Tuning a minibinder against a Mycetocola DUF3558 protein

The surface covered by the binder consisted of strands and loops: an exposed strand edge with backbone groups available for hydrogen bonding, a hydrophobic patch beside it, and several acidic side chains around the rim. The target was a DUF3558 domain-containing protein from Mycetocola, possibly a single domain of it, and the binder was a 72-residue miniprotein. All structures and binding effects here were computed, and none was checked by experiment.

Target sequence: MRQAASPSTVRGRVMRRIATAGAAAFLTVAFVSGCSGATPPDDASAPTPTATEEGPRPTPSAVAEPTPVGTIIPGECEDIYGPDMFAGLQDDMPPLNDPSMADPNFSNVDELEELVRSVEYLQCTWGGAGEMGIVTAVAKVSEEQSTEAQAIMESNGYDCYQQLQGTRCVNREELEGNTVGESHFLREDVWLSTLWVNAPIRGYTENIVNAIWG

Starting binder: MVIEKKEFEVNGLPAVQYIVEADSVEEAKKEIEKLKEEFEKKYGPNYKAVIFMVKDLEGKVFANVILYKLEQ

A model of the two together, with the target as the first chain:
Amino acid sequence: MRQAASPSTVRGRVMRRIATAGAAAFLTVAFVSGCSGATPPDDASAPTPTATEEGPRPTPSAVAEPTPVGTIIPGECEDIYGPDMFAGLQDDMPPLNDPSMADPNFSNVDELEELVRSVEYLQCTWGGAGEMGIVTAVAKVSEEQSTEAQAIMESNGYDCYQQLQGTRCVNREELEGNTVGESHFLREDVWLSTLWVNAPIRGYTENIVNAIWG
Amino acid sequence: MVIEKKEFEVNGLPAVQYIVEADSVEEAKKEIEKLKEEFEKKYGPNYKAVIFMVKDLEGKVFANVILYKLEQ
Repeated sequence: MRQAASPSTVRGRVMRRIATAGAAAFLTVAFVSGCSGATPPDDASAPTPTATEEGPRPTPSAVAEPTPVGTIIPGECEDIYGPDMFAGLQDDMPPLNDPSMADPNFSNVDELEELVRSVEYLQCTWGGAGEMGIVTAVAKVSEEQSTEAQAIMESNGYDCYQQLQGTRCVNREELEGNTVGESHFLREDVWLSTLWVNAPIRGYTENIVNAIWG
Repeated sequence: MVIEKKEFEVNGLPAVQYIVEADSVEEAKKEIEKLKEEFEKKYGPNYKAVIFMVKDLEGKVFANVILYKLEQ
């Protein structure tokens, strides 16, 4: 359950104790085992595992088939964009998912950050730690969570409007040279959450929508 | 620790961008709160912060922090 990872070191060059010796092999001898000699020879006759492949497993009788699973979110970041947008991001904002951005914030509104962290999401980041970057979460949400996210954004002054069969909410400012802000899109059971700083995001959210639903 | 600072304007009002580096999120947040307090002391409470903070796999934190004044 818990691991207690404590920082320890400092300045030590390396000290690796590799396989140390310590080979004190303690063979503890077992007791005698009174055995009535019933040990069969070995013939490993493996009892075949009778494959009873007829084990009747209960088939769920009513999968409202197919259950409305909702929108399928791709498992890889390359697949949430059209190919031209993905290639452009690789050229203009490399790299994808740099380890220096492994744990970014998704929003500057605390309640929204907590909400996106509370659901399942695919994280896609562009750029490294620096003055420019894009962070996107593609999250699966319930109807209540989607409504909650929209209400949080409205009460925090985001500009929300309908587009692309869903709701887009944005909060952006023009800074000299680039923009900064958040752009969120909610449709059905998906929430696309993007935070960016000084990055070219024209058409970014729309491209993802086209890749996911189009 | 602040490793870069750049002053500019947003809509004609004061703004500043900081790059902060720290060995933990707690240290970074503490530094960021100090920067927000300084900005608020100088320009008042009607401002926003945009924070782009990341932590790498070794725990090192890098934050791009932009503070900018809002219209009254």

At the start, the binder's third strand ran along target residues A102 to N105 and placed F52 on the hydrophobic patch. Each design below altered the binder and was compared with the incumbent, meaning the best design up to that point.

1. I51R+F62W. Binder I51 had hydrogen-bonded through its backbone to target N105 and N108, and F62 had rested on target A129. Predicted binding was about the same, so the starting design remained the incumbent. R51 formed a salt bridge with target D110 but lost the bond to N105, while W62 extended onto target G130. The gains and the loss may have cancelled.

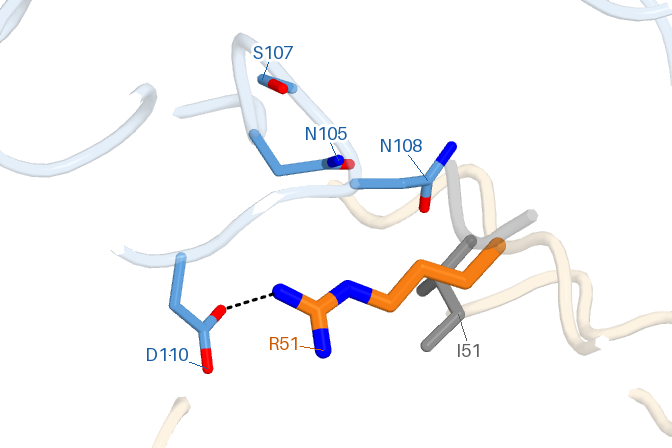
I51R near target N105, N108 and D110, with the old side chain in gray, the new one in orange and target residues in blue. These views use one predicted model apiece and draw its polar contacts as dashes; the text counts only contacts that most of the models share.

2. F52L+F62K. Binder F52 had lain against target M101, G133, V135, L195 and V197, and F62 against target A129. This design was predicted to bind more tightly and became the incumbent. L52 covered a smaller area, target G133, V135 and V197, while K62 stayed on A129 and added a hydrogen bond to its backbone. A flexible leucine may have fitted the patch more easily than a rigid ring, and lysine may have suited the loop's exposed carbonyls, but their effects could not be separated.

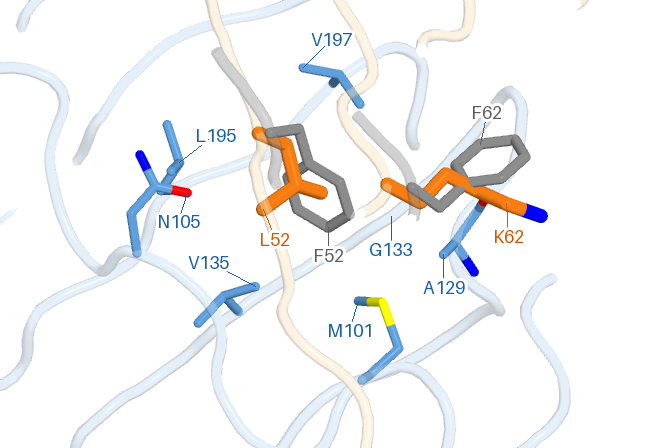
F52L and F62K with target M101, A129, G133, V135, L195 and V197.

3. E9D+Q17L+D56A. Binder E9 had only grazed target E176, Q17 had hydrogen-bonded to target N198 and the backbone of E131, and D56 had leaned on target S100. The changes were predicted to impair binding severely and were dropped. No reliable binding arrangement emerged. Leucine could not have supplied glutamine's side-chain hydrogen bonds, which made Q17L a plausible but unproven culprit.

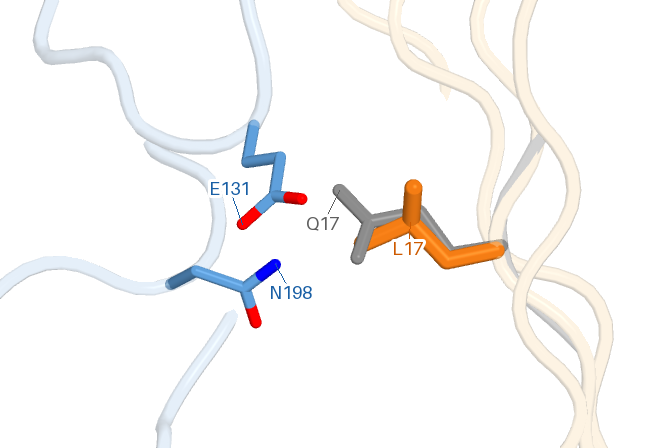
Q17L beside target E131 and N198, with the variant laid onto the earlier design's pose.

4. E9W+K55L. Binder E9 had been at the fringe near target E176, whereas K55 had met target D103 through backbone pairing, packing and a salt bridge. The modelled interaction got much weaker, and the incumbent stood. With no trustworthy placement of the binder, the cause was uncertain. Either a branched hydrophobe beside the paired strand or a bulky ring at the acidic rim could have interfered.

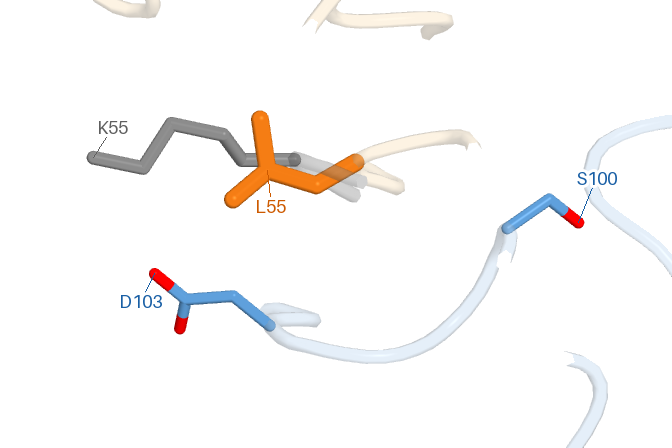
K55L near target S100 and D103, with the variant superposed on the earlier design's pose.

5. I19E+A49S. Binder I19 had lightly brushed target G130 and E131, and A49 had just reached target N108. This pair was predicted to bind far more weakly and was discarded. The model gave no dependable complex. E19 would have brought a negative charge close to target E131, and may also have removed hydrophobic support from the binder's sheet.

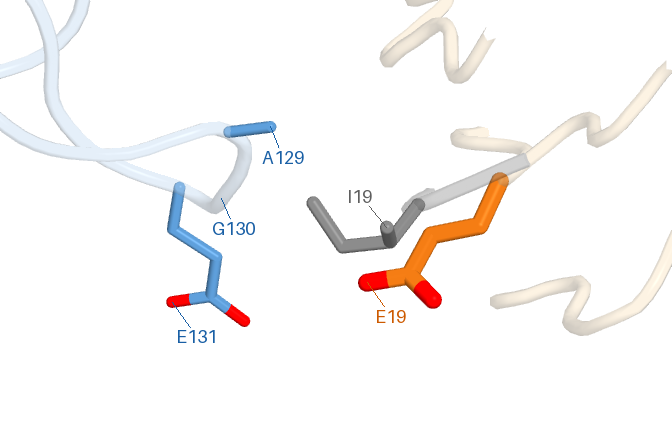
I19E next to target A129, G130 and E131.

6. V50H+K55A+N64S. Binder V50 had sat on target V180, and K55 had made its backbone pairing and salt bridge with target D103. N64 had hydrogen-bonded to the backbone of target G130 and E131 and pressed against E131 and V197. The modelled interaction got much stronger, making this the new incumbent. H50 lay on target V180 and G181 and hydrogen-bonded to the backbone of G181 and W196. A55 gave up the salt bridge but paired with the backbone of both target A102 and D103, S64 made only faint contact, and L52 reached target L195. Smaller side chains may have let the surfaces settle together, though no single change could be credited. The K55 salt bridge was evidently dispensable in this setting.

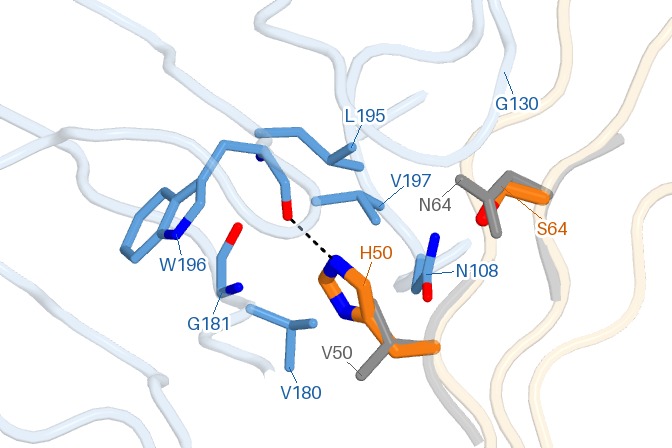
V50H and N64S among target G130, V180, G181, W196 and V197.

7. V10L+V54F. Binder V10 had touched target L175, and V54 had touched target M101, P104 and A129. Predicted binding hardly moved, and neither change was kept. L10 stayed on L175, and F54 spread further onto target T125, G128 and V135, while binder I19 lost contact with target E131. The wider footprint brought no net benefit, perhaps because accommodating the ring cost as much as it gained.

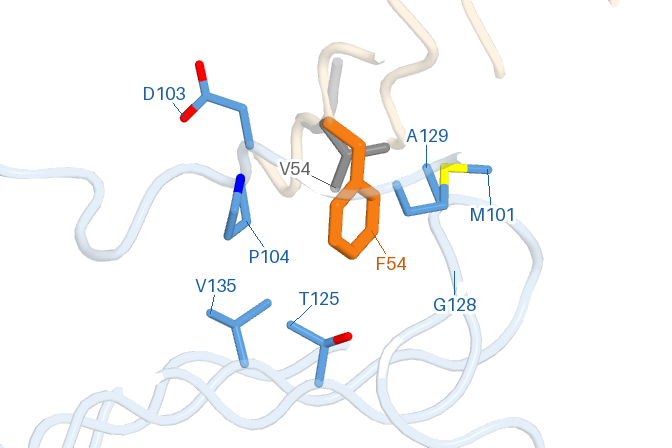
V54F with target M101, P104, T125, G128, A129 and V135.

8. K6R. Binder K6 had made no lasting contact with the target. The modelled interaction was essentially unchanged, so the incumbent kept its lysine. R6 reached target N178 with a hydrogen bond, but such a peripheral bond probably offered little over bonding to water.

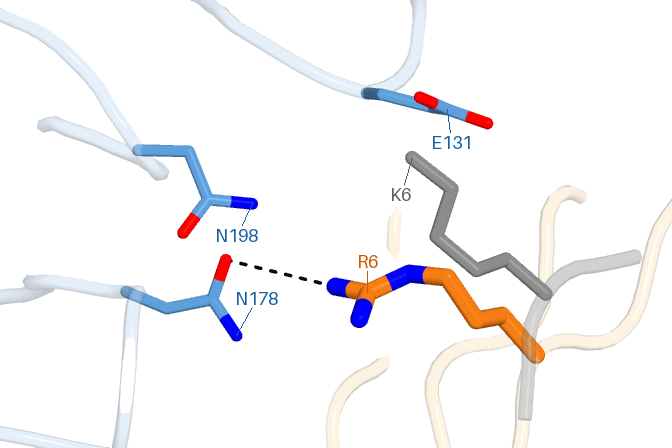
K6R near target E131, N178 and N198.

9. V25K. Binder V25, in the first helix, had not consistently touched the target. This single change was predicted to improve binding and was carried forward. K25 formed a salt bridge with target D103 and a hydrogen bond to its backbone, although it also approached the positively charged target R117. The likely benefit was a new charge partner for D103, which had lost its salt bridge with K55A.

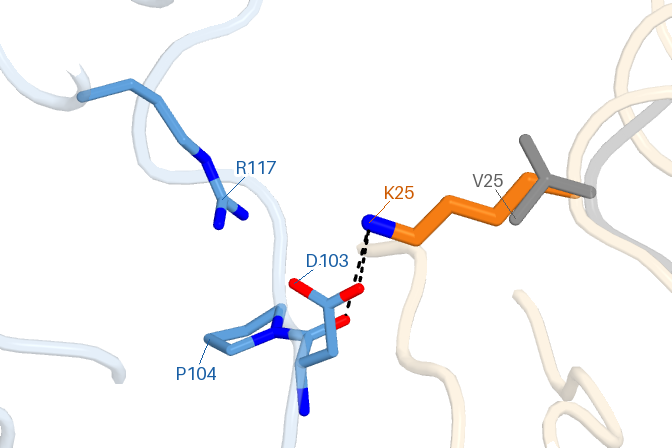
V25K with target D103, P104 and R117.

10. I19S+H50Y. Binder I19 had packed against target G130 and E131, while H50 had covered target V180 and G181 and hydrogen-bonded to the backbone of W196. The design was predicted to bind much more weakly and was set aside. S19 made no stable contact, Y50 retained only V180, and binder L52 came off target V135. Tyrosine may have been too large for the site. Alternatively, as with I19E, a polar residue at binder position 19 may have removed useful packing.

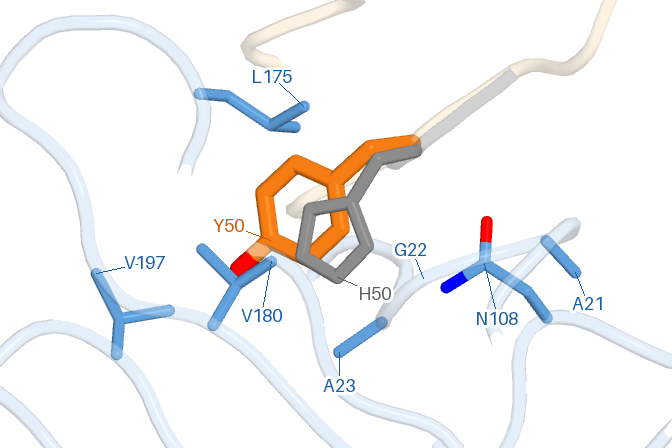
H50Y near target N108, L175, V180 and V197, with the old binder laid onto the new pose.

11. V54G+Y68W. Binder V54 had contacted target M101, P104 and A129, and Y68 had lain on target E173. The modelled interaction got stronger, and this design took over as incumbent. G54 only skimmed the target, while W68 covered both target E173 and L175. Elsewhere, binder K48 gained a salt bridge to E173, K25 bonded to the backbone of target P104, and L52 traded target L195 for M101. The larger ring and a slight reseating of the strand could each have contributed.

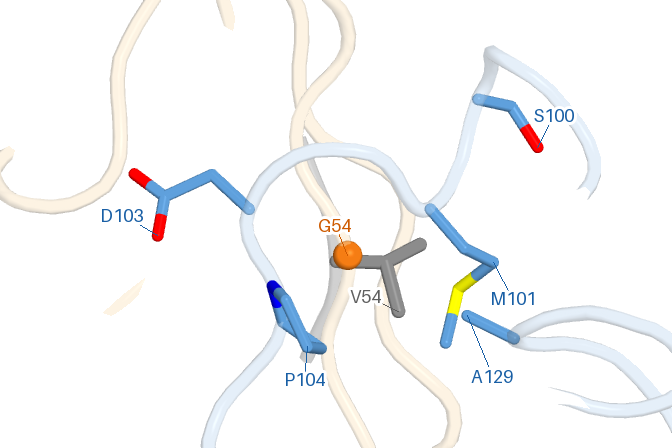
V54G beside target S100, M101, D103, P104 and A129.

12. K25V. Binder K25 had held a salt bridge and packing contact with target D103 and hydrogen bonds to the backbone of D103 and P104, with target R117 nearby. The design was predicted to bind about as tightly as the incumbent, which stayed in place with K25. V25 kept none of those contacts. The advantage of lysine in design 9 therefore seemed to depend on its surroundings, and the contacts did not explain why.

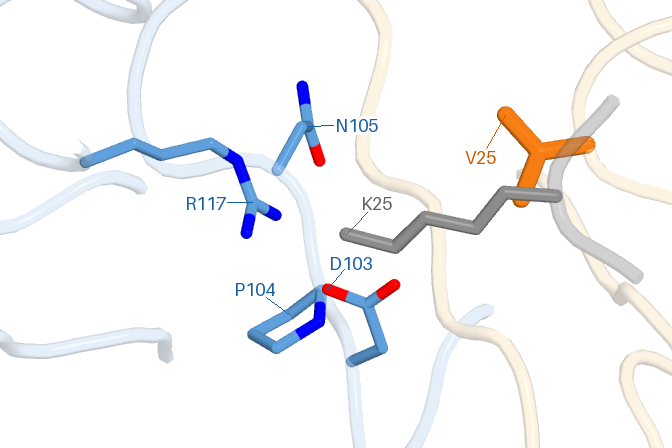
K25V near target D103, P104, N105 and R117.

13. V10L+G54Y+K62R. Binder V10 had rested on target L175, G54 had lightly touched target S100, M101, D103, P104 and A129, and K62 had lain on A129. Together the changes were predicted to impair binding greatly, and none was retained. L10 kept L175 and Y54 met M101 and A129, but R62 lost its hold on the target. Despite some new contacts along the third strand, binder I19 left target G130, L52 left A129, and K48 lost its salt bridge to target E173. The binder appeared to have shifted. Since phenylalanine at 54 had been tolerated alongside V10L, bulk alone was an incomplete explanation; the hydroxyl, the arginine or the altered surroundings may have mattered.

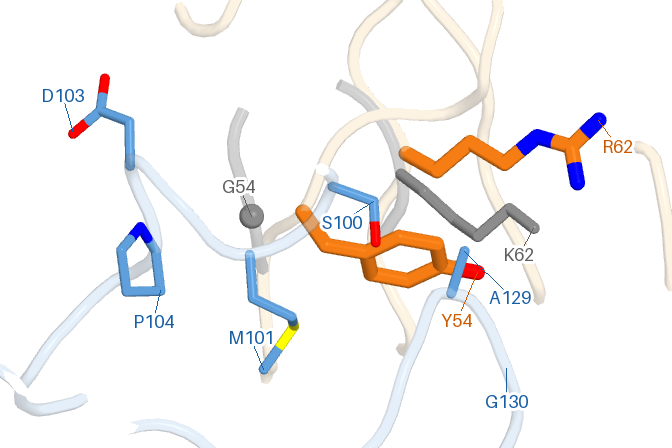
G54Y and K62R with target M101, P104, A129 and G130.

14. H50V. Binder H50 had packed on target V180 and G181 and hydrogen-bonded to the backbone of W196. Predicted binding stayed roughly level, and the incumbent kept H50. V50 touched only V180. Histidine's extra contacts thus added little here, hinting that the gain in design 6 owed more to K55A or N64S.

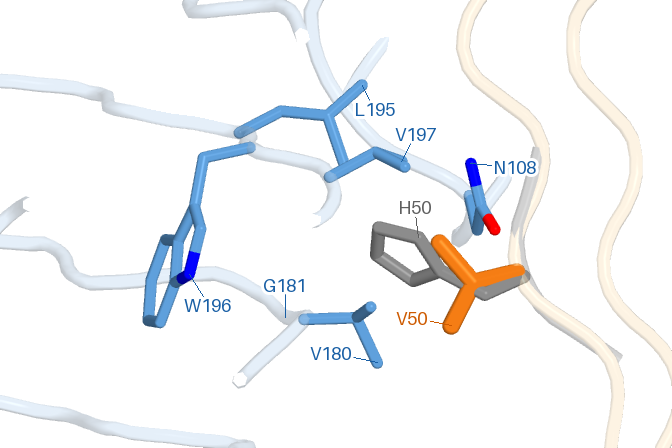
H50V near target V180, G181, W196 and V197.

15. M53Y+A55L. Binder M53 had paired backbone to backbone with target N105, and A55 had done so with target S100, A102 and D103. This design was predicted to bind more weakly and was not adopted. L55 preserved its backbone bonds, whereas Y53 packed against N105 and kept a hydrogen bond to it but lost the backbone pairing. That disruption was a likely cause, although leucine at 55 had also featured in the weakened design 4.

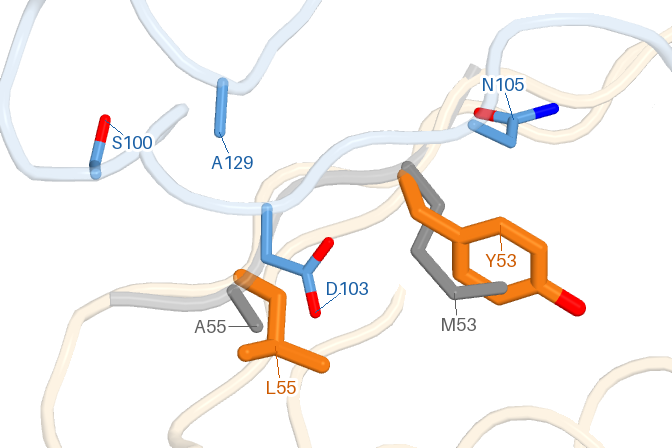
M53Y and A55L with target S100, D103, N105 and A129.

The best design overall was design 11, which carried V25K+V50H+F52L+V54G+K55A+F62K+N64S+Y68W. It was predicted to bind far more tightly than the start, with a confidently modelled interface.

Final binder: MVIEKKEFEVNGLPAVQYIVEADSKEEAKKEIEKLKEEFEKKYGPNYKAHILMGADLEGKVKASVILWKLEQ

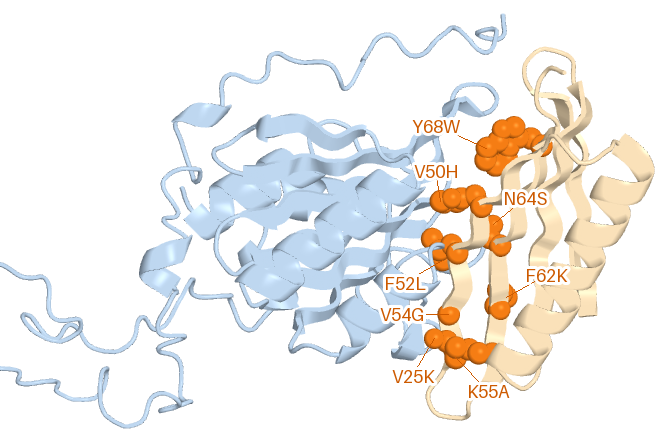
The whole final complex, with the target in pale blue, the binder in pale orange and side chains that differ from the start as orange spheres.

The predictions favored a binder built around backbone pairing, with M53 against target N105 and A55 against target S100, A102 and D103. Beside that pairing, they favored leucine at binder 52 on the hydrophobic patch around target M101, V135 and V197, and small residues at binder 54, 55 and 64. Tryptophan at 68 suited target E173 and L175, and lysine at 62 suited target A129, although all these preferences came from combined changes. Binder 50 accepted histidine or valine over target V180, and lysine at 25 facing target D103 helped in one setting but was optional in another.

The predictions also argued for keeping a hydrophobic residue at binder 19 and a hydrogen-bonding one at 17. Changes to be wary of were tyrosine at binder 50, 53 or 54, leucine at 55, arginine at 62, and added negative charge near target E131, each seen only alongside other changes. Extra hydrogen bonds or salt bridges at the rim did not reliably improve predicted binding.